# Fitting a minibinder to UPF0102 protein EX272_08615

A phenylalanine on a strand is the only aromatic residue of this binding site, which is otherwise mostly helical and rich in alanine and arginine. The site belongs to UPF0102 protein EX272_08615 from Chromatiales.

Target sequence: MTVGRGSTGALGEHAEQLAFRFLIDRGLQPVARNFRTRGGEIDLILLDGDCLAFVEVRCRRSARFTDPELTVDRHKQRKLVRTAALFAARHRAYAQHVMRFDVVAIEGDECPAIHWIKDAFRPNDSAL

Starting minibinder, 64 residues: MFGDLKKAMRFLMKFTDKELKEIAKEYKKNGKSSKFVKSVGESFGLKLSEDTLILVKAVLDEFL

Structure prediction before any mutation:
């Protein structure tokens, strides 16, 4: 869900750190964090073997959402794909890697459940 | 790899960052037209679909 409950991103920073550590613990190699452009931002970028994973981190506290956690809306998808293309254009070492778009959803406060959804969407795929 | 993203990267990786900046300037001078971008791709044998053009144009805008 949305971060920014009056804190200057403290909850979003905590969720992002949890996601980052979760992925590192699973063997992914860090590439970049908070890659920003004028048209979008990618929370985490990591290598999962030969695959460059662009990761969107989502945080949900006490409210259960039956639908929104499972999908990235098409507007956000387009922004993520554009931002990923820019990243690869500026970081040529990664331009030949297979690219994947993942979601890490973090639910709860003190004992958060972490859900890693690999390949959460595919741009220009009819199955989306 | 996704088709449109892969083709966009083939276009973009043909050029250095300096060259992309110059292409972006010429793109702007040409009214940010798809025809201009298509002609650049055709000069090295790459045909760009409309969806690929959207990605390339968005990246060129970031170099302006």
């Amino acid at each position: 869900m949305t971060v920014g409950r009056g804190s200057t991103g403290a909850l979003g920073e905590h969720a992002e750190q949890l996601a980052f550590r979760f992925l590192i613990d699973r063997g992914l190699q860090p590439v970049a964090r908070n890659f920003r452009t004028r048209g979008g931002e990618i929370d985490l970028i990591l290598l999962d073997g030969d695959c460059l994973a662009f990761v969107e981190v989502r945080c949900r506290r006490s409210a259960r959402f039956t639908d929104p956690e499972l999908t990235v809306d098409r507007h956000k998808q387009r922004k993520l794909v554009r931002t990923a293309a820019l990243f690869a254009a500026r970081h040529r070492a990664y331009a030949q890697h297979v690219m994947r778009f993942d979601v890490v959803a973090i639910e709860g406060d003190e004992c958060p459940a972490i859900h890693w959804i690999k390949d959460a969407f595919r741009p220009n795929d009819s199955a989306l | 790899m996704f088709g449109d993203l892969k083709k966009a990267m083939r276009f973009l990786m043909k050029f250095t960052d300096k060259e992309l900046k110059e292409i972006a300037k010429e793109y702007k001078k040409n009214g940010k037209s798809s025809k201009f971008v298509k002609s650049v791709g055709e000069s090295f044998g790459l045909k760009l679909s409309e969806d690929t053009l959207i990605l390339v144009k968005a990246v060129l805008d970031e170099f302006l």

All structures and binding effects here are predicted by computation rather than measured at the bench. Each design is made from, and compared with, the best one so far, called the incumbent.

## The helical face and nearby loops

Q: Binder loop residue Phe15 hydrogen-bonds through its backbone to target Arg92, and Val59 on helix 4 rests against target Ala85 and Leu86. Do F15A and V59K reduce affinity?

A: Yes, predicted affinity decreases, and no reliable binding arrangement emerges. Lysine probably suits this nonpolar patch poorly, though losing the phenylalanine ring may also matter.

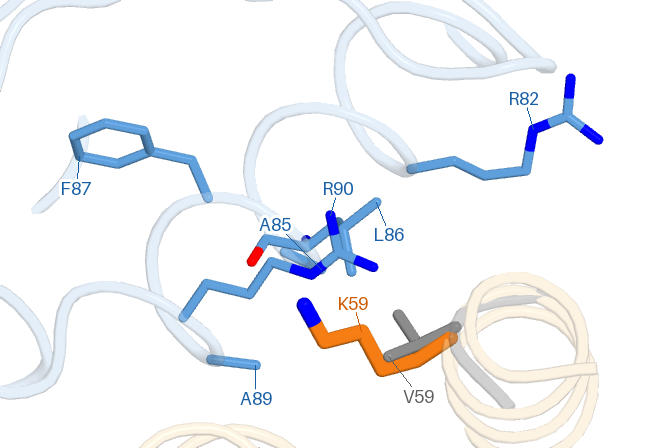
V59K is overlaid on the earlier pose near target Ala85 and Leu86, with the old side chain gray, the new one orange and target residues blue. Dashes in these pictures mark polar contacts in a single prediction; the discussion ignores those that don't recur across predictions.

Q: Binder loop residue Phe2 touches target Arg122 and Pro123, while Leu5 on helix 1 meets target Val81, Ala85, Met99 and Phe101. Where does a design with F2Y and L5K stand?

A: Behind the incumbent in predicted binding, with its placement uncertain. A charge among hydrophobic neighbors is a plausible cause, but the tyrosine's effect cannot be separated out.

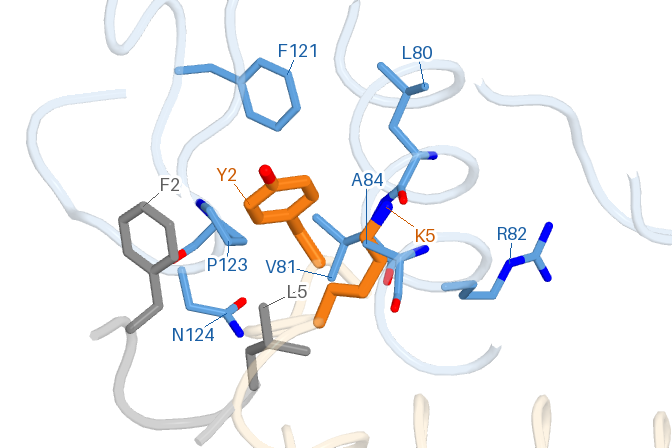
F2Y and L5K are overlaid on the earlier pose near target Val81, Phe121 and Pro123.

Q: Binder Glu62 on helix 4 hydrogen-bonds to the backbone of target Arg38 and leans on target Leu86. Is E62D expected to improve, impair or maintain binding?

A: It likely improves binding, and this design becomes the incumbent. Asp62 stays against Leu86 and trades the hydrogen bond for a salt bridge with target Arg90. The shorter side chain seems to position the same negative charge more usefully.

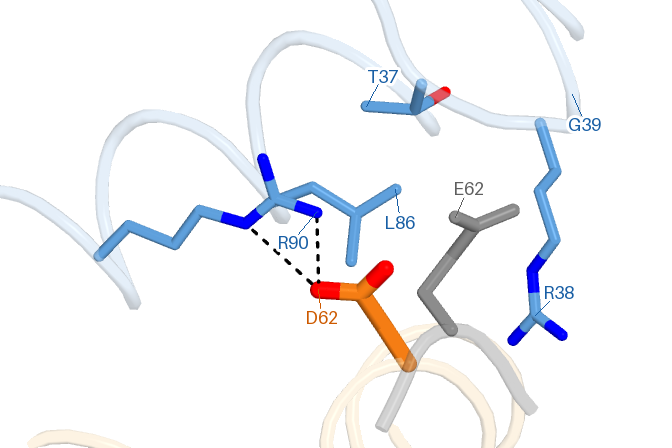
E62D is shown with target Arg38, Leu86 and Arg90.

Q: Binder Leu5 now contacts target Ala85, Met99 and Phe101, and Asp17 on helix 2 forms a salt bridge with target Arg92. Is binding preserved with L5E and D17P?

A: No, predicted binding is greatly reduced, and no convincing complex forms. Burying glutamate is probably costly, while proline cannot keep the salt bridge and restricts the backbone.

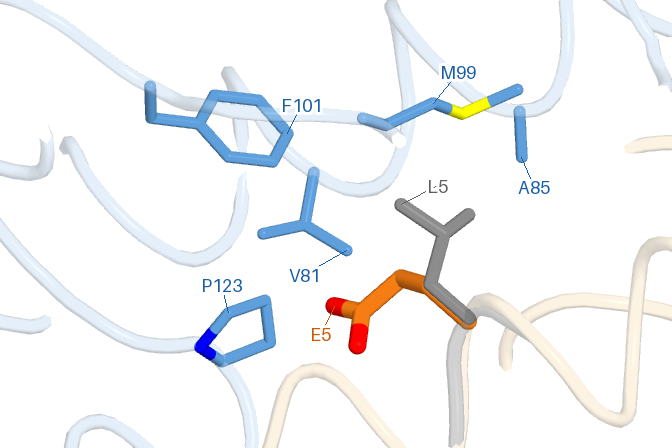
L5E is overlaid on the earlier pose near target Ala85, Met99 and Phe101.

Q: On binder helix 4, Asp51 has no lasting target contact, while Asp62 engages target Leu86 and Arg90. Does a design with D51A and D62F outperform the incumbent?

A: No, it is predicted to underperform by a wide margin, and its contacts are uncertain. Phenylalanine cannot form a salt bridge with Arg90, which may explain the drop, though D51A could contribute.

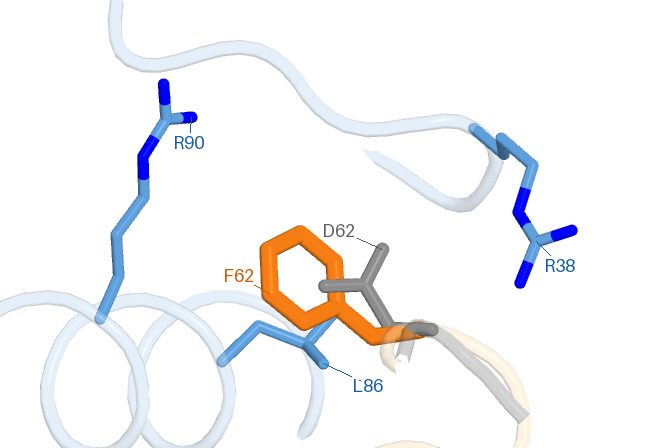
D62F is shown with target Arg38, Leu86 and Arg90.

Q: Binder Phe2 now lies against target Met99, Phe101, Arg122 and Pro123, and the backbone of binder Phe15 bonds to target Arg92. Do F2M and F15I reduce affinity?

A: Yes, computed affinity falls sharply, leaving no dependable pose. Isoleucine could make the same backbone bond, so lost aromatic packing or an altered loop shape may be responsible.

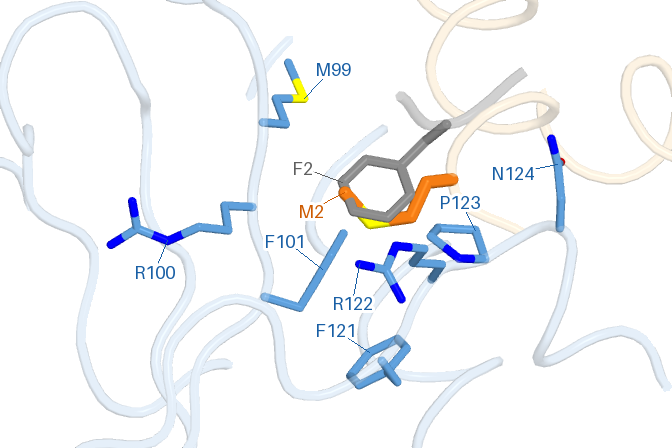
F2M is overlaid on the earlier pose near target Met99, Phe101, Arg122 and Pro123.

## Helix 4 and helix 1

Q: On binder helix 4, Leu55 touches target Val81 and Arg82, and Ala58 touches the same arginine. Where do L55R and A58W leave the design?

A: Far behind the incumbent in modelled binding, with no clear docking position. The new arginine may be repelled by Arg82, and tryptophan may be too bulky for the space.

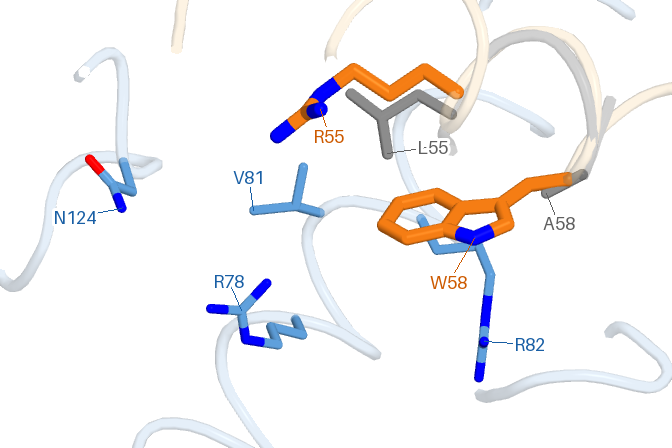
L55R and A58W are shown with target Arg78, Val81 and Arg82.

Q: Binder Asp51 lacks a steady target partner, whereas Asp62 contacts target Leu86 and Arg90. Should D51H with D62T improve, impair or maintain binding?

A: The pair is predicted to impair it severely, and the binder cannot be placed reliably. Threonine is near aspartate in size but neutral, which suggests that charge matters at 62, although position 51 again changes too.

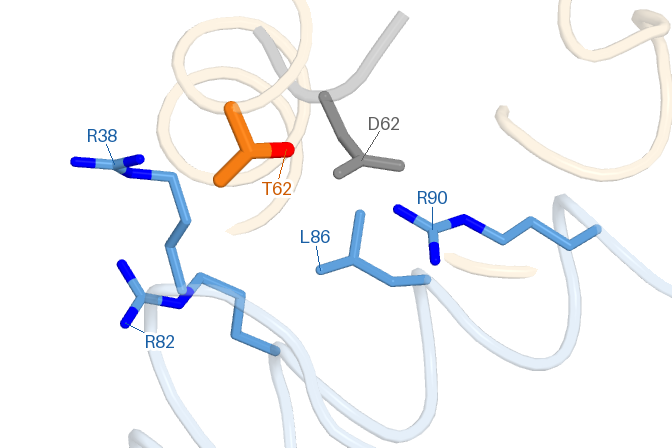
D62T is shown with target Arg82, Leu86 and Arg90.

Q: Binder Leu12 on helix 1 hydrogen-bonds through its backbone to target Arg92. Is binding preserved with L12Y?

A: No, predicted binding is reduced. Tyr12 keeps that bond, lies against target Ala88 and Ala89, and hydrogen-bonds to the Ala89 backbone. Binder Met9 gains contact with target Met99, while binder Val59 loses target Ala85. The ring may nudge helix 4 out of place, but the contacts alone do not explain the decline.

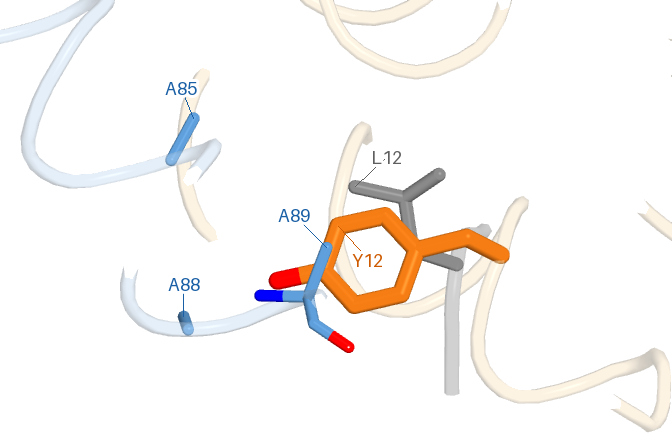
L12Y is shown with target Ala85, Ala88 and Ala89.

Q: Binder Leu5 sits among target Ala85, Met99 and Phe101, and binder Asp62 meets target Leu86 and Arg90. Is it fair to say that L5Q with D62P beats the incumbent?

A: No, computed binding is much poorer, without a trustworthy pose. Glutamine brings a polar group to a greasy patch, while proline removes the charge and may distort helix 4.

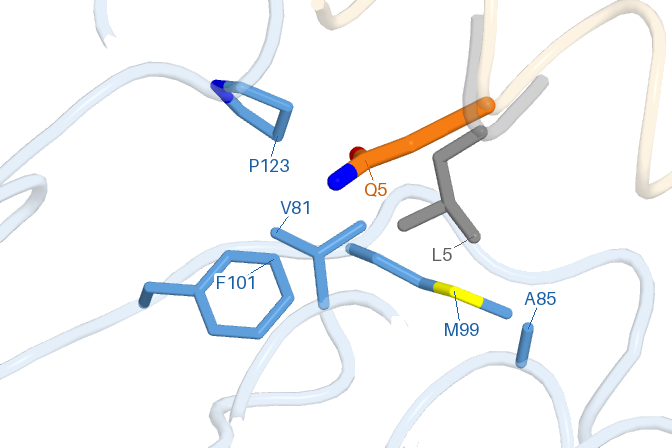
L5Q is overlaid on the earlier pose near target Ala85, Met99 and Phe101.

Q: Binder Arg10 on helix 1 and Val40 on helix 3 make no sustained contact with the target. Do R10S and V40A reduce affinity?

A: No, predicted affinity increases, and both changes are carried forward. Neither new residue steadily touches the target, so contacts offer no explanation. Shedding a positive charge might help against an arginine-rich site, or the binder's helices might settle differently.

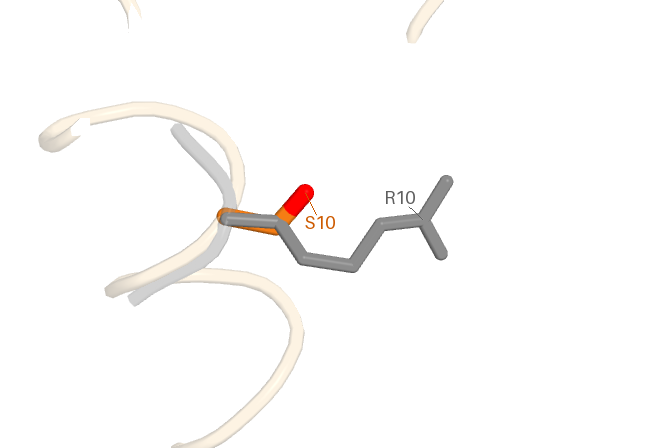
R10S is shown, with no target residue close enough to draw.

Q: Binder Met9 on helix 1 covers target Ala85, Ala88 and Ala89, while binder Asp62 contacts target Leu86 and Arg90. How does a design with M9L and D62L compare?

A: It falls far behind in predicted binding, and its interface is unresolved. Branched leucine may fit the alanines less well than flexible methionine does, and at 62 it cannot form the salt bridge.

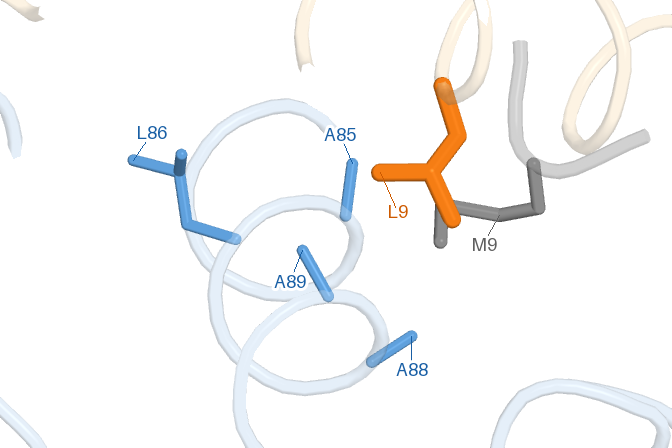
M9L is shown with target Ala85, Ala88 and Ala89.

## The chain ends and the central contacts

Q: Binder Phe2 touches target Phe101, Arg122 and Pro123, and binder Ala58 touches target Arg82. Are F2I and A58L likely to improve, impair or maintain binding?

A: They are predicted to improve it, and both join the incumbent. Ile2 touches only Phe101, while Leu58 spans Arg82 and target Leu86, which binder Val59 no longer contacts. Leucine may fill space that alanine leaves open, but neither change is tested alone.

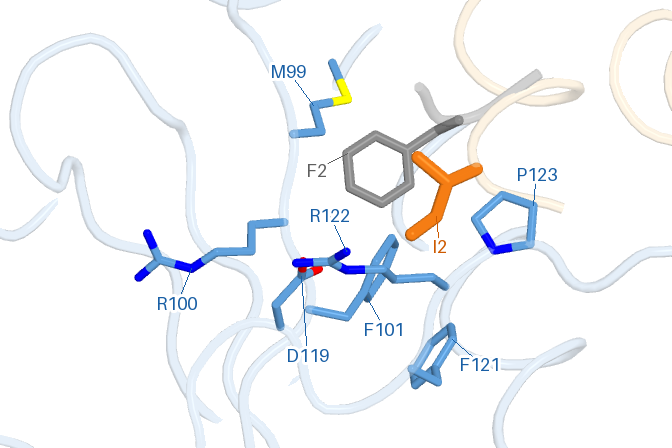
F2I is shown with target Phe101, Arg122 and Pro123.

Q: Binder Ile2 rests on target Phe101, and Phe63 on helix 4 only grazes target Ala89. Is binding preserved with I2F and F63K?

A: Preserved and improved, by prediction, so both are kept. The restored Phe2 has no stable target contact, Lys63 just brushes Ala89, and binder Asp17 loses its salt bridge to target Arg92. These contacts do not account for the gain, though lysine may suit position 63 if it is largely exposed to water.

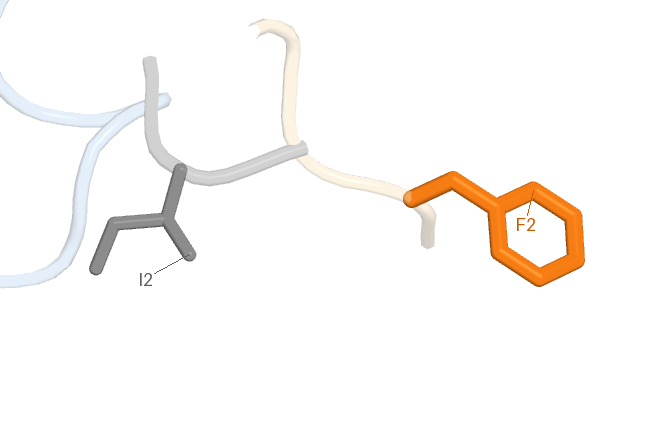
I2F is shown with the old binder overlaid on the new pose and no target residue near enough to draw.

Q: Binder Met1, in the opening loop, lightly touches target Asn124, and binder Leu58 lies against target Arg82 and Leu86. Does M1I with L58P outperform the incumbent?

A: No, its modelled binding is far worse. Ile1 reaches target Val81 and Pro123, binder Phe2 regains Pro123, and binder Val59 regains Leu86, but Pro58 keeps only Arg82. Proline probably disrupts helix 4 enough to outweigh the added contacts.

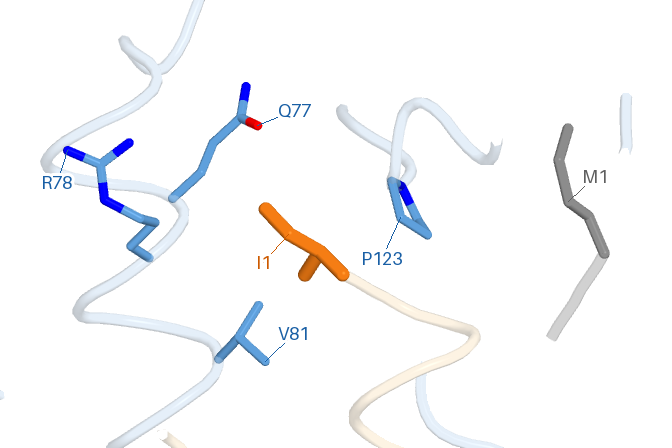
M1I is shown near target Val81 and Pro123, with the old binder overlaid on the new pose.

Q: Binder Met9 contacts target Ala85 and Ala88, and binder Leu55 contacts target Val81 and Arg82. Do M9Q and L55R reduce affinity?

A: Yes, expected affinity drops steeply, and no credible arrangement is found. Both changes put polar groups where nonpolar side chains were packed, and Arg55 may again be repelled by Arg82.

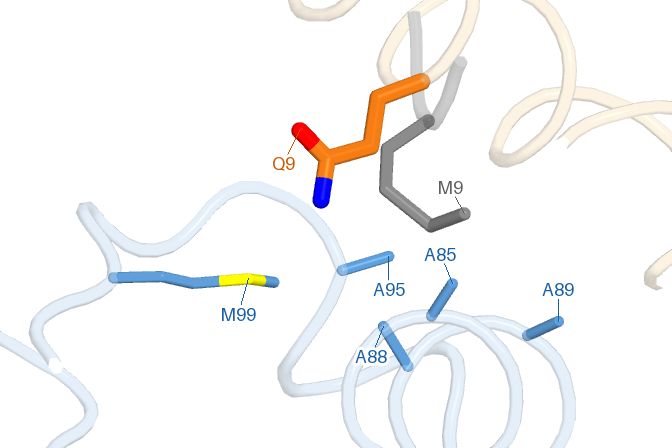
M9Q is overlaid on the earlier pose near target Ala85, Ala88 and Met99.

Q: Binder Met13 on helix 1 lies along target Arg92 and Ala95, and binder Asp62 meets target Leu86 and Arg90. Where does a design with M13F and D62L stand?

A: Far behind the incumbent in predicted binding, with no settled pose. Leucine again forfeits the salt bridge, and a rigid ring at 13 may fit less readily than methionine.

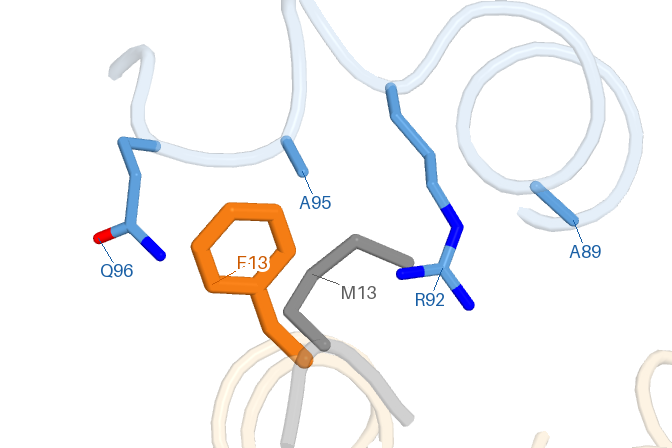
M13F is shown with target Ala89, Arg92 and Ala95.

## The whole interface

The best design carries R10S, V40A, A58L, E62D and F63K, with position 2 back to its original phenylalanine. Its predicted binding is far better than that of the start, and its interface is modelled with confidence.

Final sequence: MFGDLKKAMSFLMKFTDKELKEIAKEYKKNGKSSKFVKSAGESFGLKLSEDTLILVKLVLDDKL

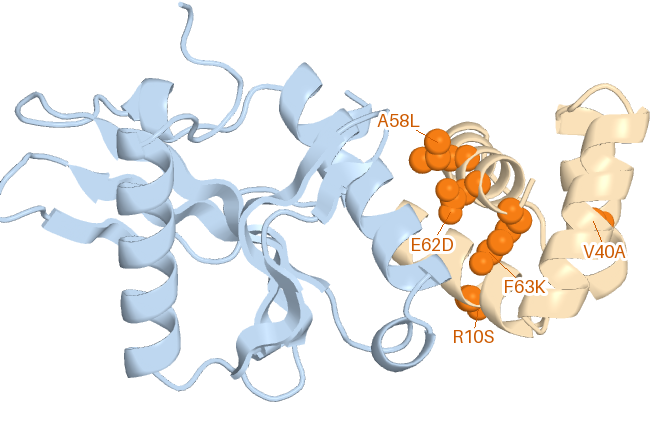
The final complex has the target in pale blue and the binder in pale orange, with side chains that differ from the start as orange spheres.

The predictions favor nonpolar side chains along two binder helices. On helix 1, Leu5 meets target Ala85, Met99 and Phe101, Met9 covers target Ala85 and Ala88, and Met13 meets target Arg92 and Ala95. On helix 4, Leu55, Leu58 and Val59 together cover target Val81, Arg82, Leu86 and Ala89.

Polar contacts accompany this packing: the backbone of binder Phe15 bonds to target Arg92, and binder Asp62 pairs with target Arg90. The preference for aspartate over glutamate at 62 is the only gain traced to a single change. Binder positions 10, 40 and 63, which touch the target little or not at all, offer room for adjustment.

The predictions disfavor tyrosine at binder position 12, despite its extra contacts. Less certainly, because the changes come in pairs, they favor keeping Phe15 and avoiding polar or charged side chains at 5, 9, 55 and 59, neutral residues at 62, tryptophan at 58, and proline in helix 4.